Nanobody replacements against sigma-70 region 2

The target was sigma-70 region 2 from Cyanophyceae: MNTPVKQNVKLETLKLFQEYEKNPKTRLRNKILELNFGLVRREAHHWVHQCPESYEDLVQVGSLGLIRAIERFSIGKGHAFSSFAIPYIRGEIQHYLREKNIQFVFPDAG

The starting nanobody, numbered sequentially like the target, was: QVQLQESGGGLVQPGGSLRLSCAASGTDYSLFFMGWYRQAPGKERELVASILGGSIISYAESVEGRFTISRDNVKNTLYLQMNSLKPEDTAMYYCRDYVYDSWGQGTQVTVSS

Here is the predicted structure of the unmutated complex.
């Protein structure tokens, strides 16, 4: 059985952004945030295996990135929101890790 | 990980009030991004209210102005104050932690005359 959940999130996110661009109410921004929070969890899960920082800290930092992405996204530029948002989420996490002087574990060649 | 336990549901007449609680427990846990959902018989589970970081709050249109979400990070407890209850608010109410994508078992709210 195909799960249409990913398609529903993308379509609903587009509808919310269409409303948000016309009337940028906080309620709409927060709905987009809730609907897309899985992006933050996915990025935090990726990084939690590569550093000593807790999952909770990575999620909190990544959520700032998602918020900034929502406030900056424009539907007229032809990008899916997820593709636009991931660099913001990742960038906040990477910035946080650099501020903590955390180094990644390198392979043998590293 | 986090375990969530809802309480405070019950039977109430239209126009009445209830306060739901969600006790959260876990190692080094604090509330960050939480929500209340509800599911009426034969319907899909729907978002009622959410709170992120104590200041980013959202409500479903059907409950805005009547319900208030809040949290207490000393007690690690999420609250939903429900005022001016209507029969259509009848549902099983669930607490969710978005950080761990964890759910409680639910508490029943029944609004009937």
């Amino acid at each position: 059985m195909n799960t249409p959940v990913k398609q529903n999130v993308k379509l609903e996110t587009l509808k919310l952004f269409q409303e948000y661009e016309k009337n940028p109410k906080t309620r709409l921004r927060n709905k987009i945030l809730e609907l897309n929070f899985g992006l933050v969890r996915r990025e935090a899960h990726h990084w939690v295996h590569q550093c000593p920082e807790s999952y909770e800290d990575l999620v909190q930092v990544g959520s700032l990135g998602l918020i900034r992405a929502i406030e900056r996204f424009s539907i007229g530029k032809g990008h899916a929101f997820s593709s636009f948002a991931i660099p913001y989420i990742r960038g906040e996490i990477q910035h946080y890790l650099r501020e903590k002087n955390i180094q990644f574990v390198f392979p043998d060649a590293g | 990980q986090v375990q969530l336990q809802e309480s405070g549901g019950g039977l109430v007449q239209p126009g009445g009030s209830l306060r739901l609680s969600c006790a959260a427990s876990g190692t080094d846990y604090s509330l960050f991004f939480m929500g209340w959902y509800r599911q009426a018989p034969g319907k899909e589970r729907e978002l009622v209210a959410s709170i992120l970081g104590g200041s980013i709050i959202s409500y479903a249109e059907s409950v805005e102005g009547r319900f208030t979400i809040s949290r207490d990070n000393v007690k690690n407890t999420l609250y939903l104050q429900m005022n001016s209850l209507k029969p259509e608010d009848t549902a099983m109410y669930y607490c969710r932690d978005y950080v761990y994508d964890s759910w409680g078992q639910g508490t029943q709210v029944t609004v009937s005359s």

All structures and outcomes here were computational predictions, and none was measured.

Our model estimated that S58->Y together with V99->H diminished binding. In the starting design, S58 in CDR2 lay against target N30, while V99 in CDR3 rested on target Y55 and V59 and made a backbone hydrogen bond to Y55. The mutant could not be placed reliably. Both new side chains were bulkier, so either might have crowded its site. The starting design remained the incumbent.

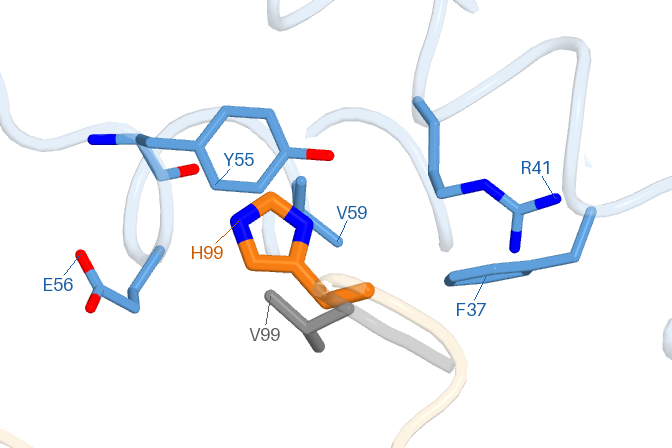
V99->H laid onto the earlier pose near target F37, R41, Y55, E56 and V59, with the old side chain gray, the new one orange and the target blue. Each close-up shows one of several predicted models, with close polar atoms joined by dashes; the discussion ignores those that don't recur across predictions.

With S58->R alone, the binder's engagement with the target was predicted to be impaired. The small serine had fitted beside target N30, but with arginine no dependable pose emerged. A long, charged side chain may have been hard to accommodate there, and the replacement was dropped.

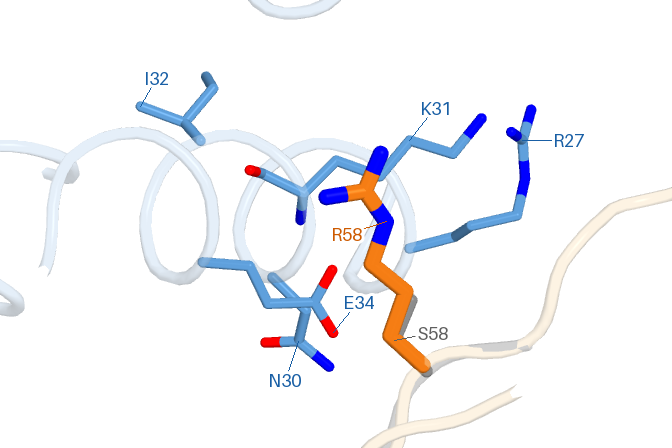
S58->R laid onto the earlier pose near target R27, N30, K31 and E34.

Set against the incumbent, the Y29->F mutant showed far superior predicted binding. This CDR1 tyrosine had no consistent contact with the target, and the phenylalanine only grazed target E56. Elsewhere, binder D101 gained a salt bridge to target R41. So slight a local contact hardly explained the gain; removing the hydroxyl perhaps let the loops settle differently. This mutant became the incumbent.

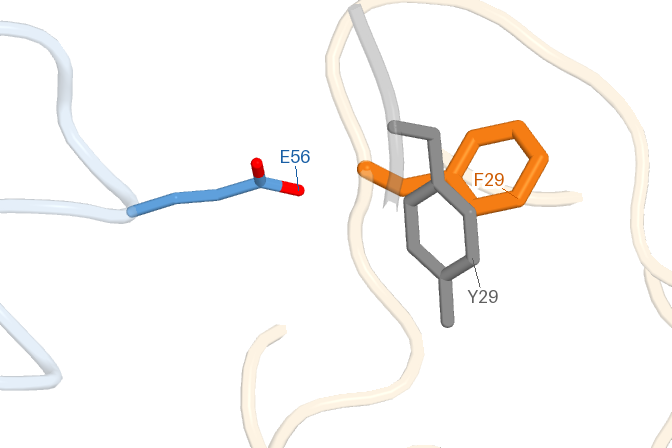
Y29->F beside target E56.

Introducing D28->Y and D101->S made the binder a looser partner in the model. D28 in CDR1 had just brushed target E56, and the tyrosine found no lasting contact. In CDR3, D101 had lain against target R41 and paired with its charge, whereas serine scarcely reached it. The lost salt bridge was the likelier cause, though the replacements were not separated. Neither was kept.

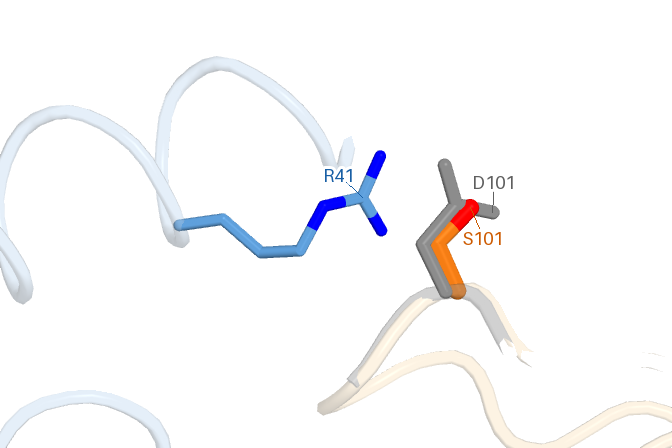
D101->S beside target R41.

F33->E was expected to weaken binding greatly. The CDR1 phenylalanine had covered target L33, E34 and F37, and without it the model found no convincing placement. Glutamate probably failed twice over, removing a ring from a largely nonpolar patch and bringing a negative charge close to target E34. The incumbent stood.

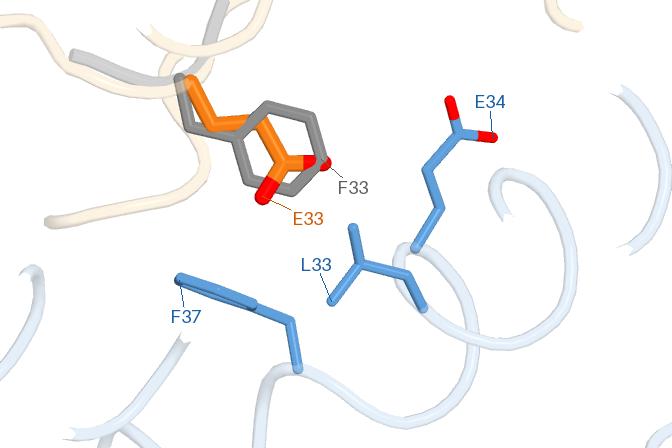
F33->E laid onto the earlier pose near target L33, E34 and F37.

The V99->F mutant engaged the target much less strongly than the incumbent did in the prediction. Valine had nestled against target Y55 and V59 with its backbone bonded to Y55, but phenylalanine left the pose uncertain. As with the earlier histidine, a ring seemed too large for this spot, and valine stayed.

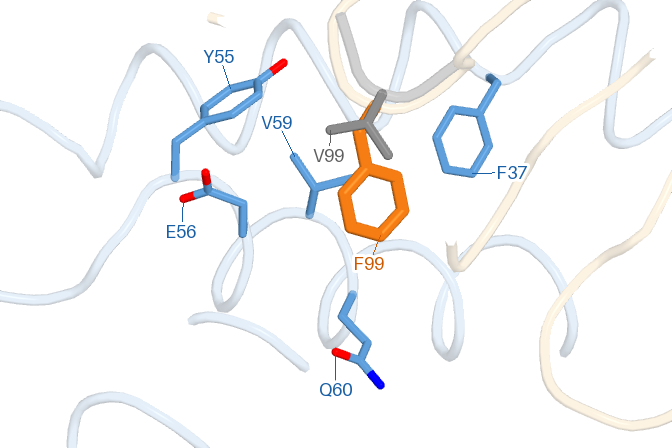
V99->F among target F37, Y55, E56, V59 and Q60.

By our model's estimate, Y100->G sharply diminished binding. This CDR3 tyrosine had lain across target Y55 and E56 and hydrogen bonded to E56, while glycine held no stable contact. The replacement removed the whole side chain and probably loosened the loop as well. It was discarded.

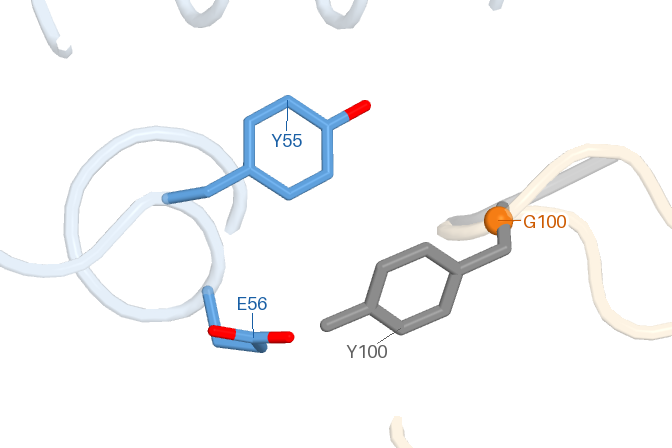
Y100->G beside target Y55 and E56.

When the binder took on S50->Q and Y98->L, its predicted engagement was impaired. In CDR3, leucine preserved the tyrosine's packing on target E34 and F37 and its backbone bond to target R41. In CDR2, glutamine traded the serine's hydrogen bond to target E34 for one to the backbone of target N30. Binder F33 also left target L33 for Q60 and S63, and binder Y37 met E34. The cost could have come from this rearrangement or from leucine's smaller surface, and the pair was not retained.

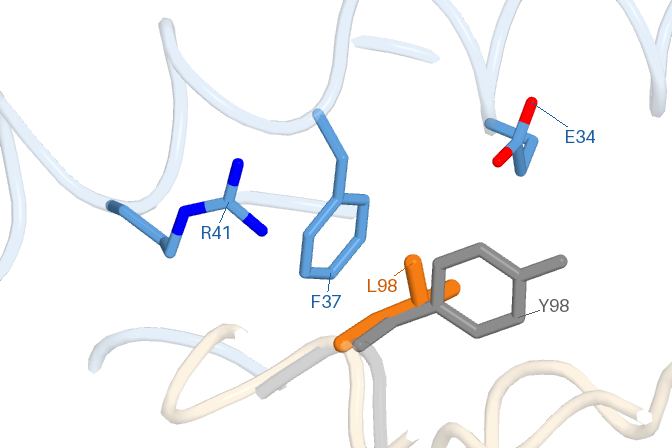
Y98->L beside target E34, F37 and R41.

The mutant with S30->R and F33->Y, both in CDR1, was computed to bind better than the incumbent. Serine had offered only a backbone hydrogen bond to target E56. Arginine kept it, lay along E56 and formed salt bridges to target E56 and D57. The new tyrosine stayed on target F37 but gave up target L33 and E34. Matching a positive charge to neighbouring acids was an appealing explanation, although neither replacement was tested alone. Both were carried forward.

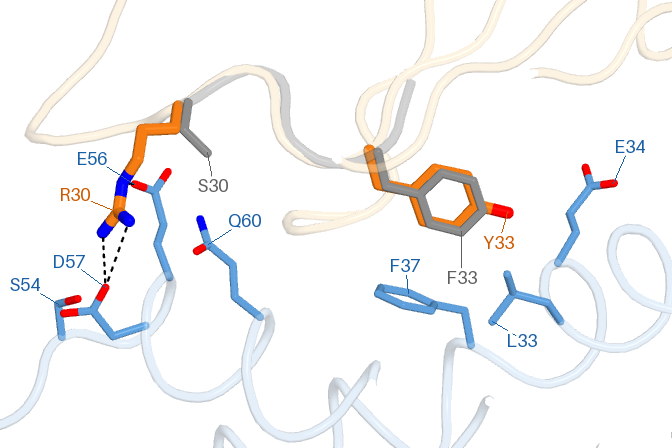
S30->R and F33->Y with target L33, E34, F37, E56 and D57.

With L31->I built in, the target was predicted to find the binder a tighter partner. Neither side chain at this CDR1 position touched the target consistently, but E61 in the binder's framework gained packing against target R27. The effect was presumably indirect, perhaps through the β-branched isoleucine restraining the loop. This mutant took over as the incumbent.

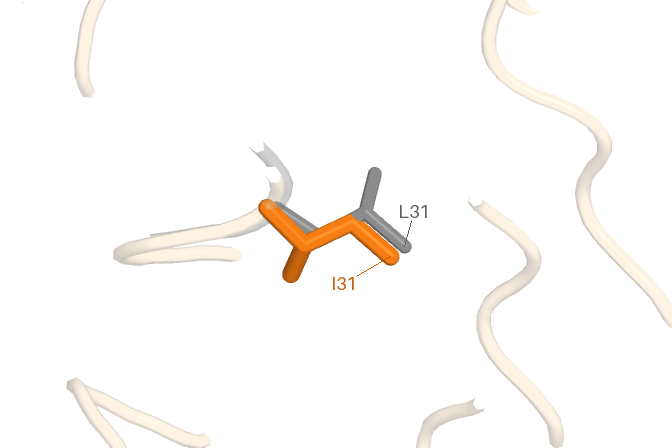
L31->I, with no target residue near enough to be drawn.

Y98->D was expected to weaken binding severely. Tyrosine had rested on target E34 and F37, with its backbone bonded to target R41. The mutant adopted a different pose, in which aspartate merely skimmed target R29. A short acid was probably ill suited to lying between a glutamate and an aromatic ring, and tyrosine was retained.

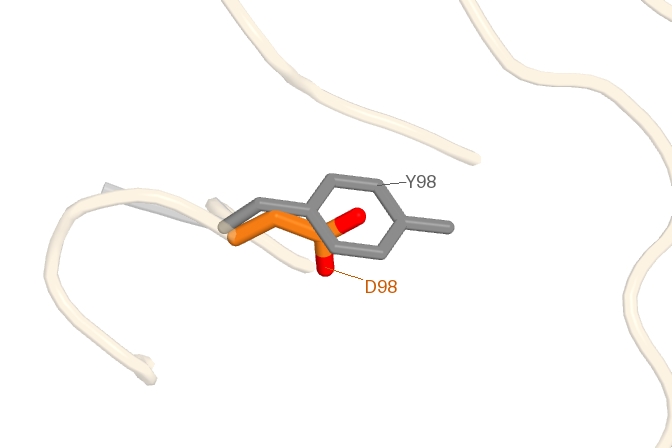
Y98->D with the old binder laid onto the new pose and no target residue near enough to be drawn.

In the model, the V99->A mutant engaged the target about as strongly as the incumbent did. Alanine kept the backbone hydrogen bond to target Y55 and the contact with target V59. It lost the packing on Y55, while binder F32 gained contact with V59. The site apparently tolerated a smaller side chain much more readily than a larger one. With no clear gain, the incumbent stayed.

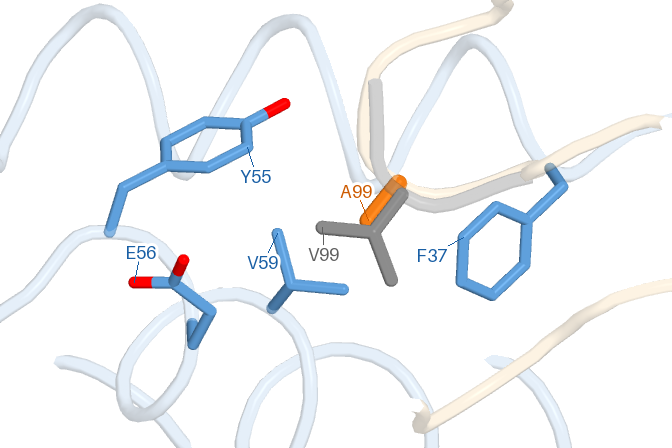
V99->A among target F37, Y55, E56 and V59.

Our model estimated that R30->S with L52->F greatly diminished binding. Binder R30 had been paired with target E56 and D57, and L52 in CDR2 had leaned on target L33. No trustworthy pose was found for the mutant. Earlier incumbents had docked with serine at position 30, so the lost charge seemed an incomplete explanation, and the larger ring at 52 may have added crowding. Both were dropped.

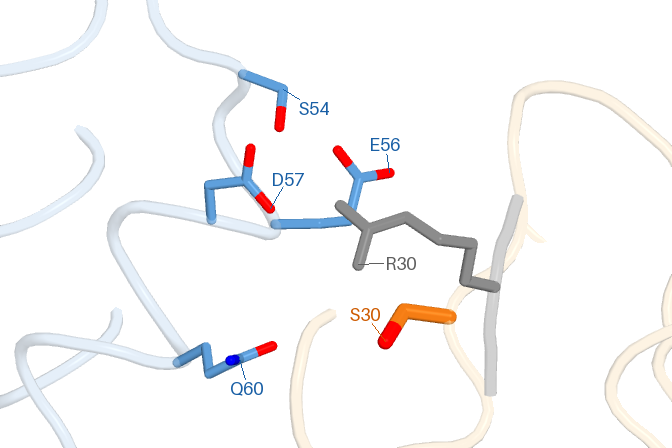
R30->S near target S54, E56, D57 and Q60.

With R30->V and Y98->R, engagement was predicted to be badly impaired. The complex could not be modelled with any assurance. Valine could not reproduce the salt bridges to target E56 and D57, and arginine at 98 replaced the ring on target E34 and F37 with a positive charge near target R41. Either change could have been responsible, and the incumbent stood.

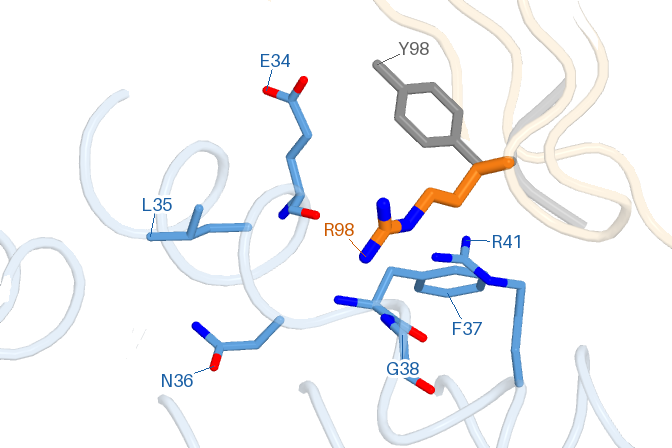
Y98->R laid onto the earlier pose near target E34, F37 and R41.

Against the incumbent, the mutant carrying Y33->N and R96->Y showed far inferior computed binding. Asparagine still touched target F37, though with less surface to offer. In CDR3, R96 had sat near the like charge of target R41, and tyrosine replaced that with a hydrogen bond. Binder I56 and S58 gained contacts with target I67 and N30, respectively, but binder F32 left target S63, and binder E61 lost its packing and salt bridge with target R27. Those losses and the missing ring at 33 may have outweighed any relief of repulsion. The pair was set aside.

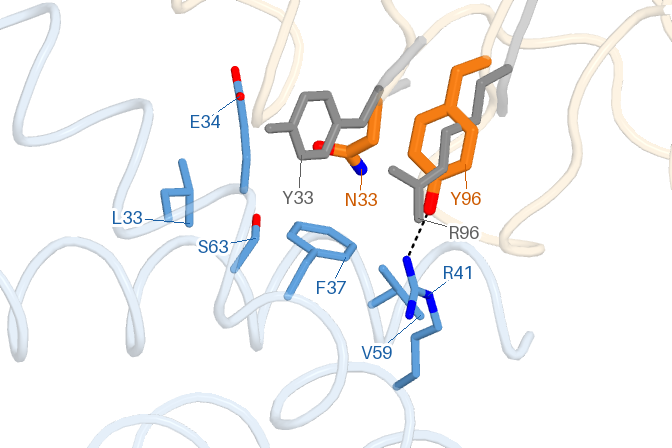
Y33->N and R96->Y with target L33, E34, F37 and R41.

F32->Y combined with Y33->F made for a looser predicted partner. In CDR1, F32 had lain on target Q60 and S63; tyrosine stayed on Q60 and swapped the packing on S63 for a hydrogen bond. Phenylalanine at 33 kept target F37 and regained target E34. These contacts gave no obvious reason for the decline, and the mutant was not kept.

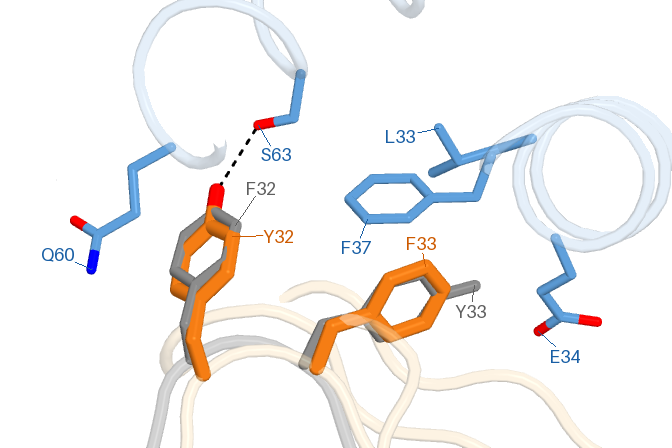
Y33->F and F32->Y with target L33, E34, F37, Q60 and S63.

F32->Y together with V99->T was expected to improve binding. Here the tyrosine hydrogen bonded to target S63 while still packing on both Q60 and S63. Threonine, close to valine in shape, preserved the contacts with target Y55 and V59 and the backbone bond to Y55. Binder R30 also recovered its backbone bond to target E56. A hydroxyl suited this polar patch, but F32->Y had also appeared in the preceding, poorer mutant, so its value may have depended on the residues at 33 and 99. The pair entered the incumbent.

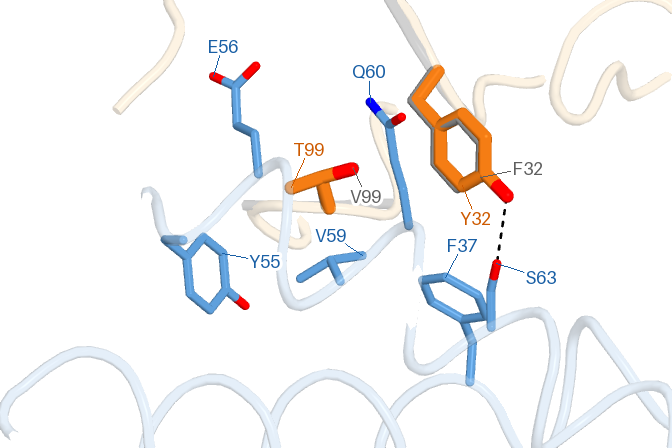
V99->T and F32->Y with target Y55, V59, Q60 and S63.

The mutant with D28->K and Y33->I was modelled as engaging the target far less strongly than the incumbent. Lysine lost the aspartate's glancing contact with target E56. Isoleucine still met target F37, but the pose shifted: binder R30 lost its backbone bond and salt bridge to E56, and binder Y32 its hydrogen bond to target S63. New packing by binder F29 on E56 and binder Y37 on target E34 did not compensate. The ring at 33 may have held CDR1 in register, although lysine could also have contributed. Neither was adopted.

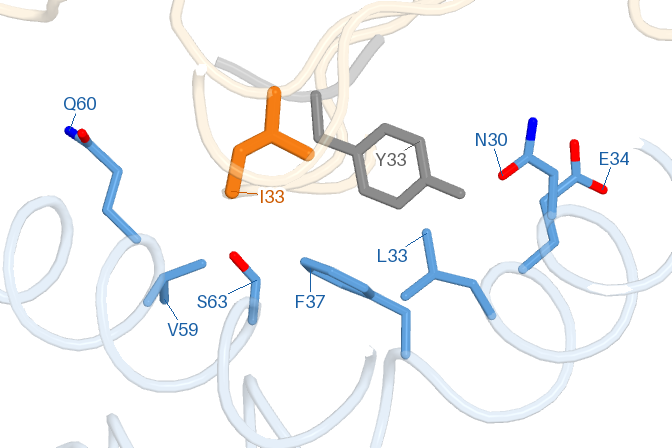
Y33->I among target L33, E34, F37, Q60 and S63.

Our model estimated that Y100->F left binding essentially unchanged. Phenylalanine kept the packing on target Y55 and E56 but lost the hydrogen bond to E56, and binder R30 lost its salt bridge to that residue. Taken with the glycine result, this suggested that the ring mattered more than its hydroxyl. The incumbent kept its tyrosine.

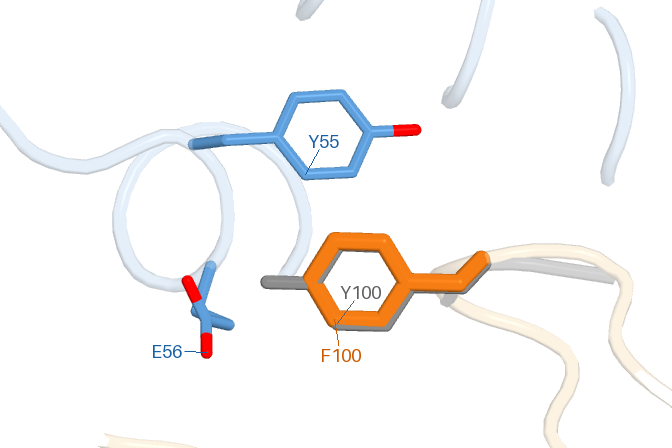
Y100->F beside target Y55 and E56.

The best design overall carried Y29->F, S30->R, L31->I, F32->Y, F33->Y and V99->T. It had a confidently modelled interface and far better predicted binding than the start.

Its sequence was: QVQLQESGGGLVQPGGSLRLSCAASGTDFRIYYMGWYRQAPGKERELVASILGGSIISYAESVEGRFTISRDNVKNTLYLQMNSLKPEDTAMYYCRDYTYDSWGQGTQVTVSS

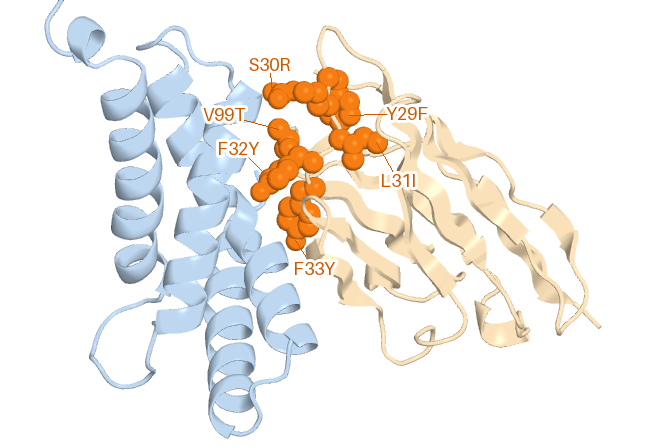
The final complex, with the target pale blue, the binder pale orange and the side chains that differ from the start as orange spheres.

For this target, the predictions favored an interface carried by CDR1 and CDR3. They favored aromatic rings at binder positions 33 and 98 against target F37, a ring at 100 over target Y55 and E56, and a small residue at 99 beside target V59, with its backbone bonded to Y55. Phenylalanine at 29 and isoleucine at 31 helped with little or no direct contact. On evidence from paired replacements, they also favored arginine at 30 facing target E56 and D57, aspartate at 101 facing target R41, and tyrosine at 32 reaching target S63 when accompanied by Y33 and T99. Binder L52 on target L33 and binder E61 paired with target R27 filled out the interface.

The predictions argued against acids at binder positions 33 and 98, rings at 99, long or bulky side chains at 58, and stripping the side chain from 100. New hydrogen bonds alone were a poor guide, since several mutants gained one and still fared worse.